The target is a DUF7574 domain-containing protein from Wilnyevirus, possibly just one domain of it. The site combines its N-terminal segment with nearby loops and strands, and the binder is a 123-residue nanobody.

Target sequence: MSWNAPDPYYNPEAFGLELVGSIDWDYEDYSFNLTAVWKAKRGEYYIGDDSGCSCPSPFEEVTKLEELDGPHNKRALESALRYRIKQNAGTGEGYYGGRPQAELEKDVRELLAKLT

Starting nanobody: QVQLQESGGGLVQAGGSLRLSCTASGRTFDIHYMGWFRQAPGKDREFVAAIRLYSGSTDNAGSVKGRFTISRDNAKNTVYLQMNSLKPEDTAVYYCAAEVRSYKDGPEQTTYWGQGTQVTVSS

The two are predicted to dock like this:
């Protein structure tokens, strides 16, 4: 039984995709700053970014495969994720510190490990 | 958990109108969608209409577009289905549904269902 408006995060099969995983760069209550990675049936990868408050569902405005970033091979995907580490890494200290780079690197390594 | 209670079903002549109501109780703050599905005798349950509780945006199945309108009263945790210009083919059990979603550790979703309310449209 499905609702009338699929999105790739909750309904990847409607886009010809399988969800590999996702990373929340901030991992804060009541908000999201996500990168998700999908694998297509032909073995190439797609990337999506979405952010917002906790009210809307991530990626709910994505209605077509073409709105995602892809296709990519593994090397291009790794490069794209490492770029996002650089853009999102914080100090990990203090009131506004954010997540430290080592923590984001661990998340990326774990996601990349799923690609084999 | 979420519990759903439908009301407003009944018998009506073709061309007539009915308004269904569905009230949610329990852990309602996580509900992403509420809406209606229906099941006619010998057919699969099918989507009728939905409303996103955050934005209020709606979607209708093509077969009911222009005739049915979904709306909400968030203060009462209630959605309504206004059914106009009813046809005999609209005869079905109408089920309220609510979908709870989470995303922090990957996508998860659970759909909760009401017990259904019968709508019968006579010719």
């Amino acid at each position: 039984m499905s609702w009338n408006a699929p999105d790739p995060y909750y309904n990847p099969e409607a886009f010809g995709l399988e969800l590999v995983g996702s990373i929340d760069w901030d991992y804060e209550d009541y908000s999201f700053n996500l990168t998700a990675v999908w694998k297509a049936k032909r073995g190439e990868y797609y990337i999506g970014d979405d952010s917002g408050c906790s009210c809307p569902s991530p990626f709910e405005e994505v209605t077509k495969l073409e709105e995602l970033d892809g296709p990519h091979n593994k090397r291009a995907l790794e490069s794209a994720l490492r770029y996002r580490i650089k853009q999102n890494a914080g100090t990990g200290e203090g009131y506004y510190g954010g997540r430290p780079q080592a923590e984001l690197e661990k998340d990326v390594r774990e996601l990349l490990a799923k690609l084999t | 958990q979420v519990q759903l209670q439908e009301s407003g079903g009944g018998l009506v002549q073709a061309g007539g109108s009915l308004r269904l109501s569905c009230t949610a109780s329990g852990r309602t703050f996580d509900i992403h969608y509420m809406g209606w599905f229906r099941q006619a005798p010998g057919k699969d349950r099918e989507f009728v209409a939905a409303i996103r509780l955050y934005s209020g945006s709606t979607d209708n199945a093509g077969s009911v577009k222009g005739r049915f309108t979904i709306s909400r009263d968030n203060a009462k945790n209630t959605v309504y289905l206004q059914m106009n210009s009813l046809k005999p083919e609209d005869t079905a059990v109408y089920y309220c549904a609510a979908e709870v979603r989470s995303y922090k550790d990957g996508p998860e979703q659970t759909t909760y269902w009401g017990q259904g309310t019968q709508v019968t449209v006579s010719s």

All structures are models, and effects on binding are predicted from them rather than measured. Residues are numbered sequentially along each chain, not by an antibody scheme. Each design mutates the reference, the best nanobody so far.

## Design 1: Y33R+Y54H

Problem: The binder's Tyr33, in CDR1, rests against target Trp3, while Tyr54, in CDR2, lies on target Cys55 and Pro56. What do arginine and histidine do here?

Solution: The pair is predicted to improve binding and becomes the reference. Both keep the packing, and Arg33 adds a hydrogen bond to the backbone of target Asn4. Binder Thr111 replaces Glu99 as the hydrogen-bond partner of target Trp3. The added polar contact may help, but neither mutation is tested alone.

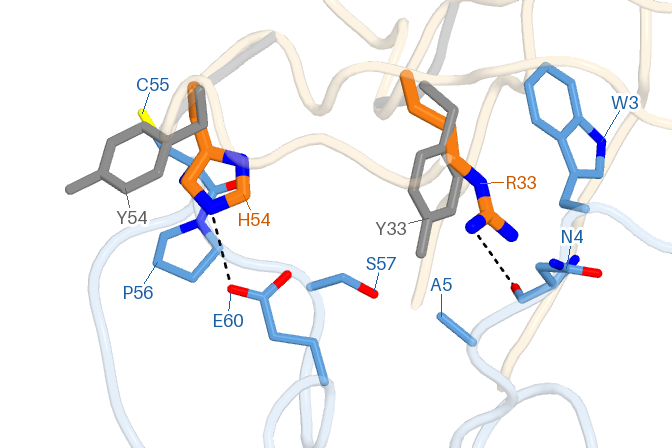
Y33R and Y54H near target Trp3, Asn4, Cys55 and Pro56, with old side chains gray, new ones orange and target residues blue. Dashes in these pictures mark polar contacts in a single prediction; the text follows the consensus of the predictions, so the two can differ.

## Design 2: Y103L

Problem: In CDR3, Tyr103 sits against target Phe32 and Pro58 and makes a backbone hydrogen bond to target Tyr9. How does leucine compare?

Solution: Predicted affinity is lower. Leucine touches all three residues but loses the hydrogen bond, suggesting that tyrosine's shape helps seat the backbone.

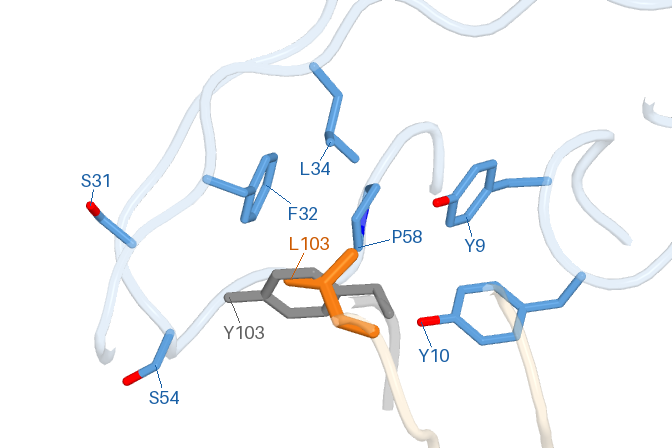
Y103L among target Tyr9, Phe32 and Pro58.

## Design 3: M34L+K104H

Problem: Binder Met34 only grazes target Trp3. Lys104, in CDR3, forms a salt bridge with target Asp24 and hydrogen-bonds to the target backbone at Glu28 and Ser31. What follows when both change?

Solution: Predicted binding is about the same, and the reference stays. Leu34 remains peripheral. His104 hydrogen-bonds to target Asp24 and Glu28 and leans on target Tyr27, perhaps offsetting the lost salt bridge.

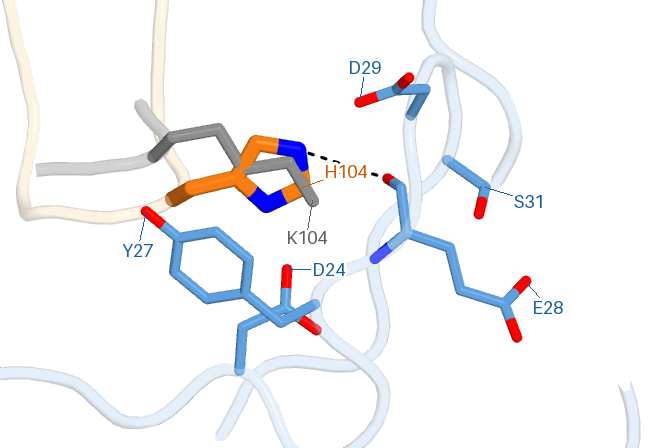
K104H beside target Asp24, Tyr27 and Glu28.

## Design 4: R33I+Y103D

Problem: Binder Arg33 contacts target Trp3 and Asn4, and binder Tyr103 contacts target Tyr9, Phe32 and Pro58. How do isoleucine and aspartate fare?

Solution: They are strongly disfavored by the calculation. Ile33 keeps only target Trp3, and Asp103 only target Pro58. A short, charged side chain probably suits that nonpolar patch poorly, though the hydrogen bond lost at 33 may also count.

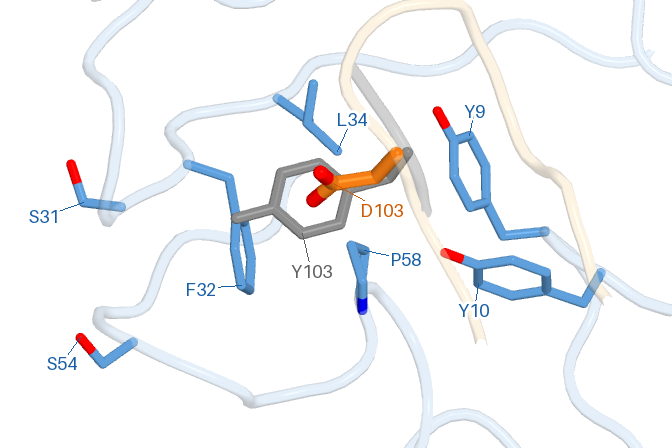
Y103D among target Tyr9, Phe32 and Pro58.

## Design 5: G106V+E108F

Problem: In CDR3, Gly106 and Glu108 merely brush target Tyr9 and Tyr10, respectively. What is the effect of hydrophobic side chains here?

Solution: The design is predicted to bind worse. Val106 finds no lasting contact, and Phe108 still hardly reaches target Tyr10. The loop may need glycine's backbone freedom.

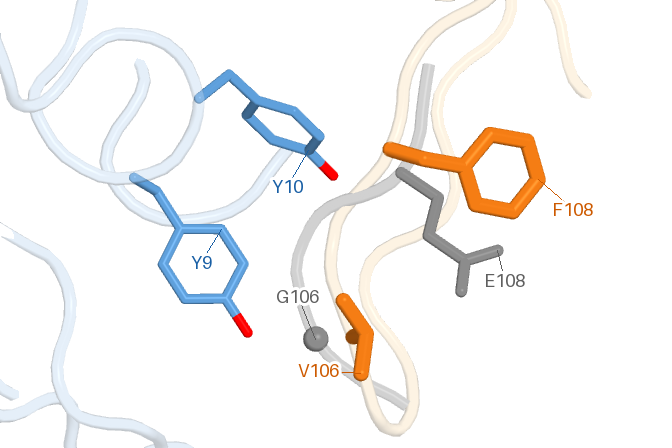
G106V and E108F near target Tyr9 and Tyr10.

## Design 6: A98V+S102I

Problem: Binder Ala98 scarcely meets target Trp3, while binder Ser102 makes a backbone hydrogen bond to target Tyr10. Do branched side chains make a difference?

Solution: The calculation shows little change, and neither mutation is kept. The contacts persist, plausibly because a backbone bond needs no particular side chain.

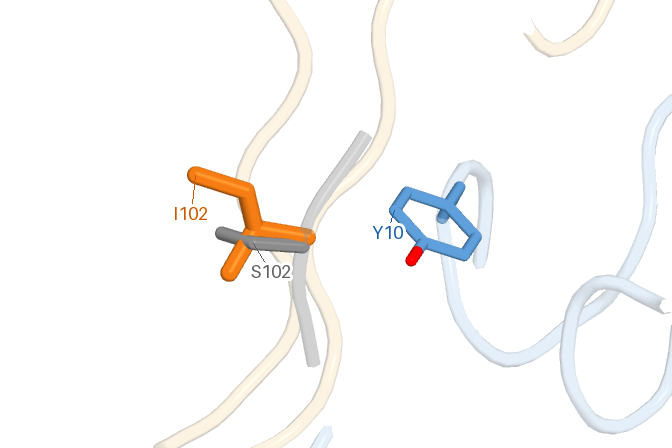
S102I beside target Tyr10.

## Design 7: R33Q+G106W

Problem: Binder Arg33 engages target Trp3 and Asn4, whereas binder Gly106 just skims target Tyr9. What do glutamine and tryptophan bring?

Solution: Together they are computed to be unfavorable. Trp106 reaches target Leu19 and Val20, but Gln33 lacks the bond to target Asn4. That loss, or a stiffer loop, may outweigh the new packing.

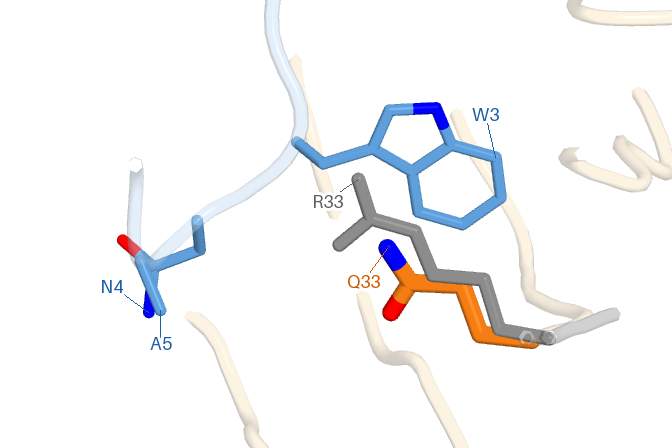
R33Q near target Trp3, Asn4 and Ala5.

## Design 8: S102N+G106N

Problem: Binder Ser102 has its backbone bond to target Tyr10, and binder Gly106 lies near target Tyr9. What if both become asparagine?

Solution: This is predicted to impair binding. Asn102 keeps the bond, while Asn106 has no stable partner. The contacts explain little, so suspicion again falls on removing glycine.

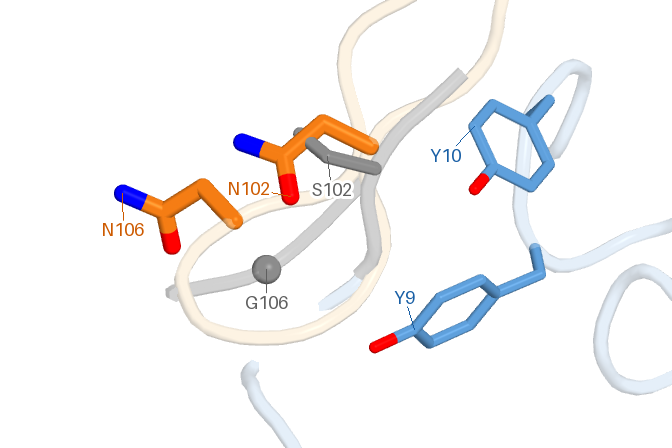
S102N and G106N near target Tyr9 and Tyr10.

## Design 9: Y103W+P107L

Problem: Binder Tyr103 bonds to target Tyr9 beside the Phe32 and Pro58 patch, and binder Pro107 nestles against target Tyr9, Tyr10 and Leu19. How do larger residues fare?

Solution: Predicted affinity is far lower. Trp103 loses the backbone bond and Leu107 loses target Leu19, although binder His32 gains contact with target Glu60. Extra bulk and the loss of proline's rigidity may both distort CDR3.

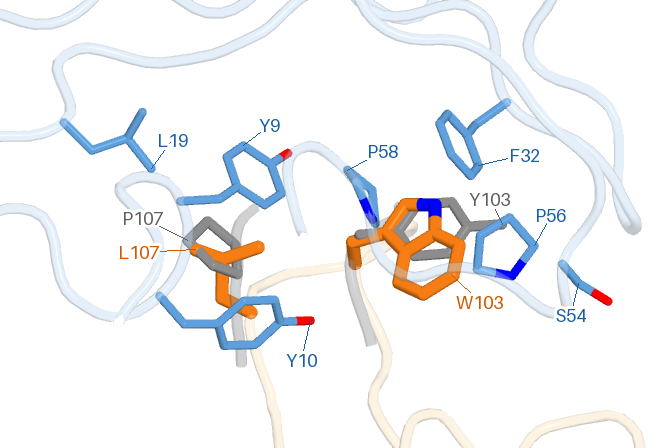
Y103W and P107L among target Tyr9, Tyr10, Leu19, Phe32 and Pro58.

## Design 10: R101E

Problem: Arg101, in CDR3, forms a salt bridge with target Asp7, lies against target Tyr10 and hydrogen-bonds to target Ser57. What does reversing its charge do?

Solution: The mutant is predicted to bind much worse. Glu101 retains the other two contacts but puts a negative charge beside target Asp7. Repulsion in place of attraction is the likely cause.

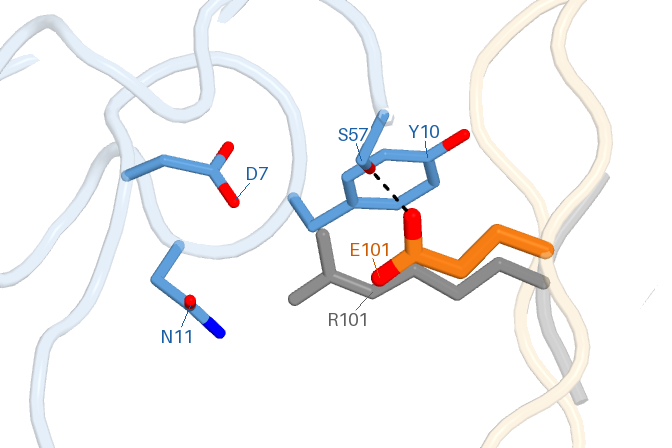
R101E near target Asp7, Tyr10 and Ser57.

## Design 11: H54Y+G106R

Problem: Binder His54 covers target Cys55 and Pro56, and binder Gly106 grazes target Tyr9. What happens with tyrosine back at 54 and arginine at 106?

Solution: The calculation disfavors the pair. Tyr54 adds contact with target Cys53, while Arg106 holds on to nothing. Losing glycine could account for this, but the reversion may contribute.

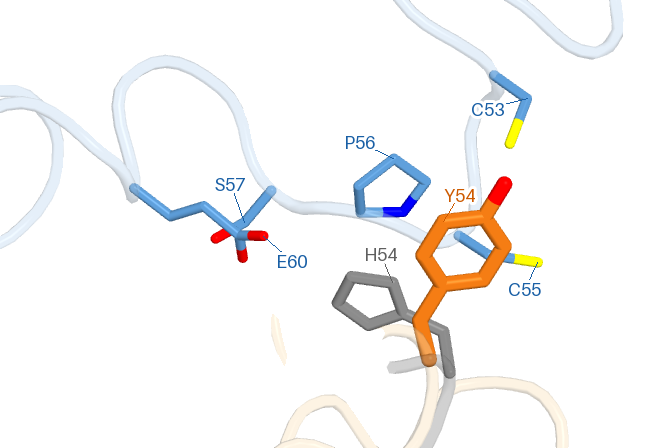
H54Y near target Cys53, Cys55 and Pro56.

## Design 12: R101P+D105T

Problem: Binder Arg101 links target Asp7, Tyr10 and Ser57, while binder Asp105 has only slight contact with target Tyr27. How do proline and threonine compare?

Solution: They are computed to be highly unfavorable. The model cannot place the binder reliably, so new contacts are unknown. Proline cannot form the salt bridge and may also bend the loop.

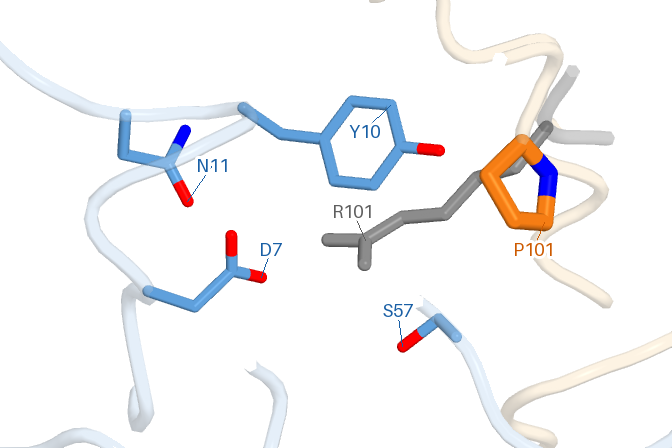
R101P with target Asp7, Tyr10 and Ser57.

## Design 13: H32Y

Problem: His32, in CDR1, sits at the edge of contact with target Ser57 and Glu60. What does tyrosine change?

Solution: Predicted affinity is higher, and H32Y joins the reference. Tyr32 presses against both residues and hydrogen-bonds to target Glu60. Its longer reach and terminal hydroxyl probably close a gap that histidine leaves.

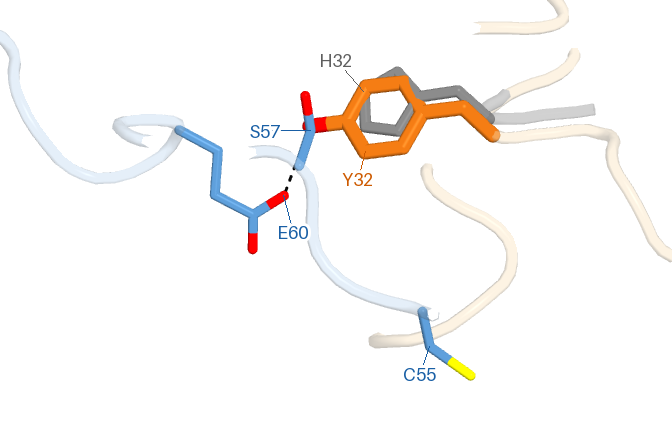
H32Y beside target Ser57 and Glu60.

## Design 14: D59E+R101Q

Problem: Asp59, in CDR2, lightly touches target Asn4 and Ala5, and binder Arg101 pairs with target Asp7. What comes of a longer acid at 59 and a neutral amide at 101?

Solution: The combination is predicted to impair binding greatly. Glu59 meets target Asn4, and Gln101 keeps target Tyr10 and Ser57, but the salt bridge is gone. With design 10, this suggests that the positive charge itself matters.

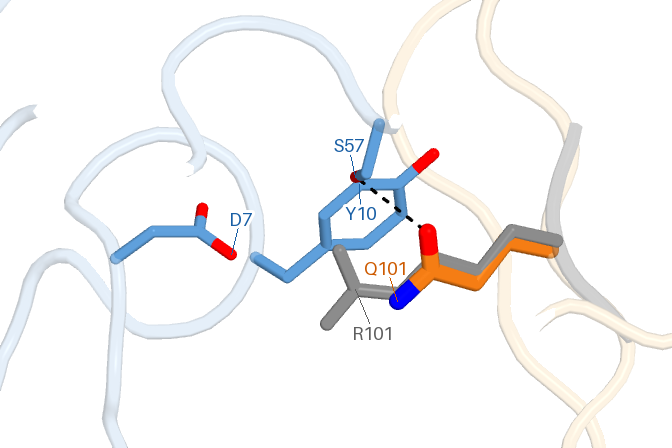
R101Q near target Asp7, Tyr10 and Ser57.

## Design 15: K104H

Problem: Binder Lys104 has its salt bridge to target Asp24 and contacts target Tyr27, Glu28 and Ser31. What does histidine do alone?

Solution: Predicted affinity is essentially unchanged, so the reference keeps lysine. His104 trades the salt bridge for a hydrogen bond and loses target Ser31, while binder Asp59 and Asp105 gain packing. Either kind of bond to target Asp24 seems adequate.

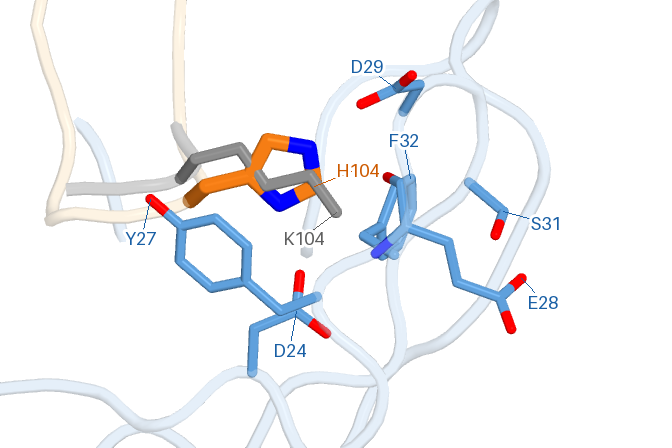
K104H near target Asp24, Tyr27, Glu28 and Ser31.

## Design 16: S102Y+K104H

Problem: Binder Ser102 makes its backbone bond to target Tyr10, and binder Lys104 contacts target Asp24, Tyr27, Glu28 and Ser31. What if tyrosine at 102 accompanies the histidine?

Solution: The pair is favored by the calculation and becomes the reference. Tyr102 keeps the backbone bond, and His104 behaves as before. Binder Phe29 and Asp105 now rest on target Tyr30 and Tyr27, respectively, and binder Gly106 gains a backbone bond to target Tyr9. Since K104H alone is neutral, S102Y appears responsible, at least alongside histidine, perhaps by settling the loops indirectly.

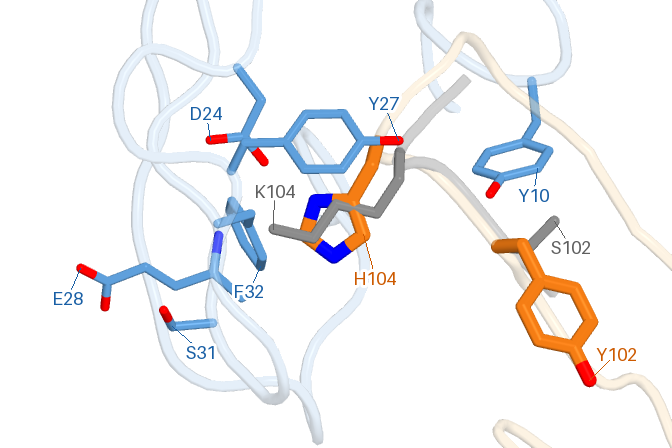
S102Y and K104H near target Tyr10, Asp24 and Tyr27.

## The resulting nanobody

The best design is design 16, carrying H32Y+Y33R+Y54H+S102Y+K104H. It is predicted to bind far better than the start, and its interface is modelled with confidence.

Final sequence: QVQLQESGGGLVQAGGSLRLSCTASGRTFDIYRMGWFRQAPGKDREFVAAIRLHSGSTDNAGSVKGRFTISRDNAKNTVYLQMNSLKPEDTAVYYCAAEVRYYHDGPEQTTYWGQGTQVTVSS

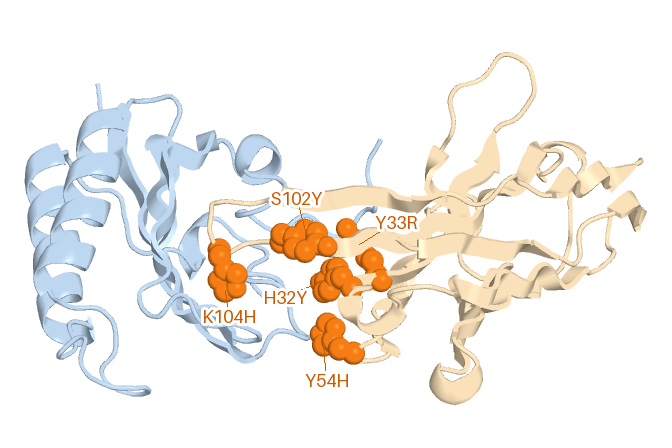
The final complex, with the target pale blue, the binder pale orange and mutated side chains as orange spheres.

## What this target wants

The predictions favor a CDR3 with arginine at 101 facing target Asp7 and tyrosine at 103 against target Phe32 and Pro58. They also support keeping binder Gly106 and Pro107, though these are only mutated in pairs. Position 104 accepts lysine or histidine, and tyrosine is favored at 102 alongside the latter.

Elsewhere, they favor binder Tyr32 reaching target Glu60, and binder Arg33 and His54 together against target Trp3, Cys55 and Pro56. Framework Phe37, Arg45, Phe47 and Trp113 cradle the target's N-terminus but are untested. The calculations argue against removing the positive charge at 101, swapping Tyr103 for smaller or bulkier residues, and adding a side chain at 106.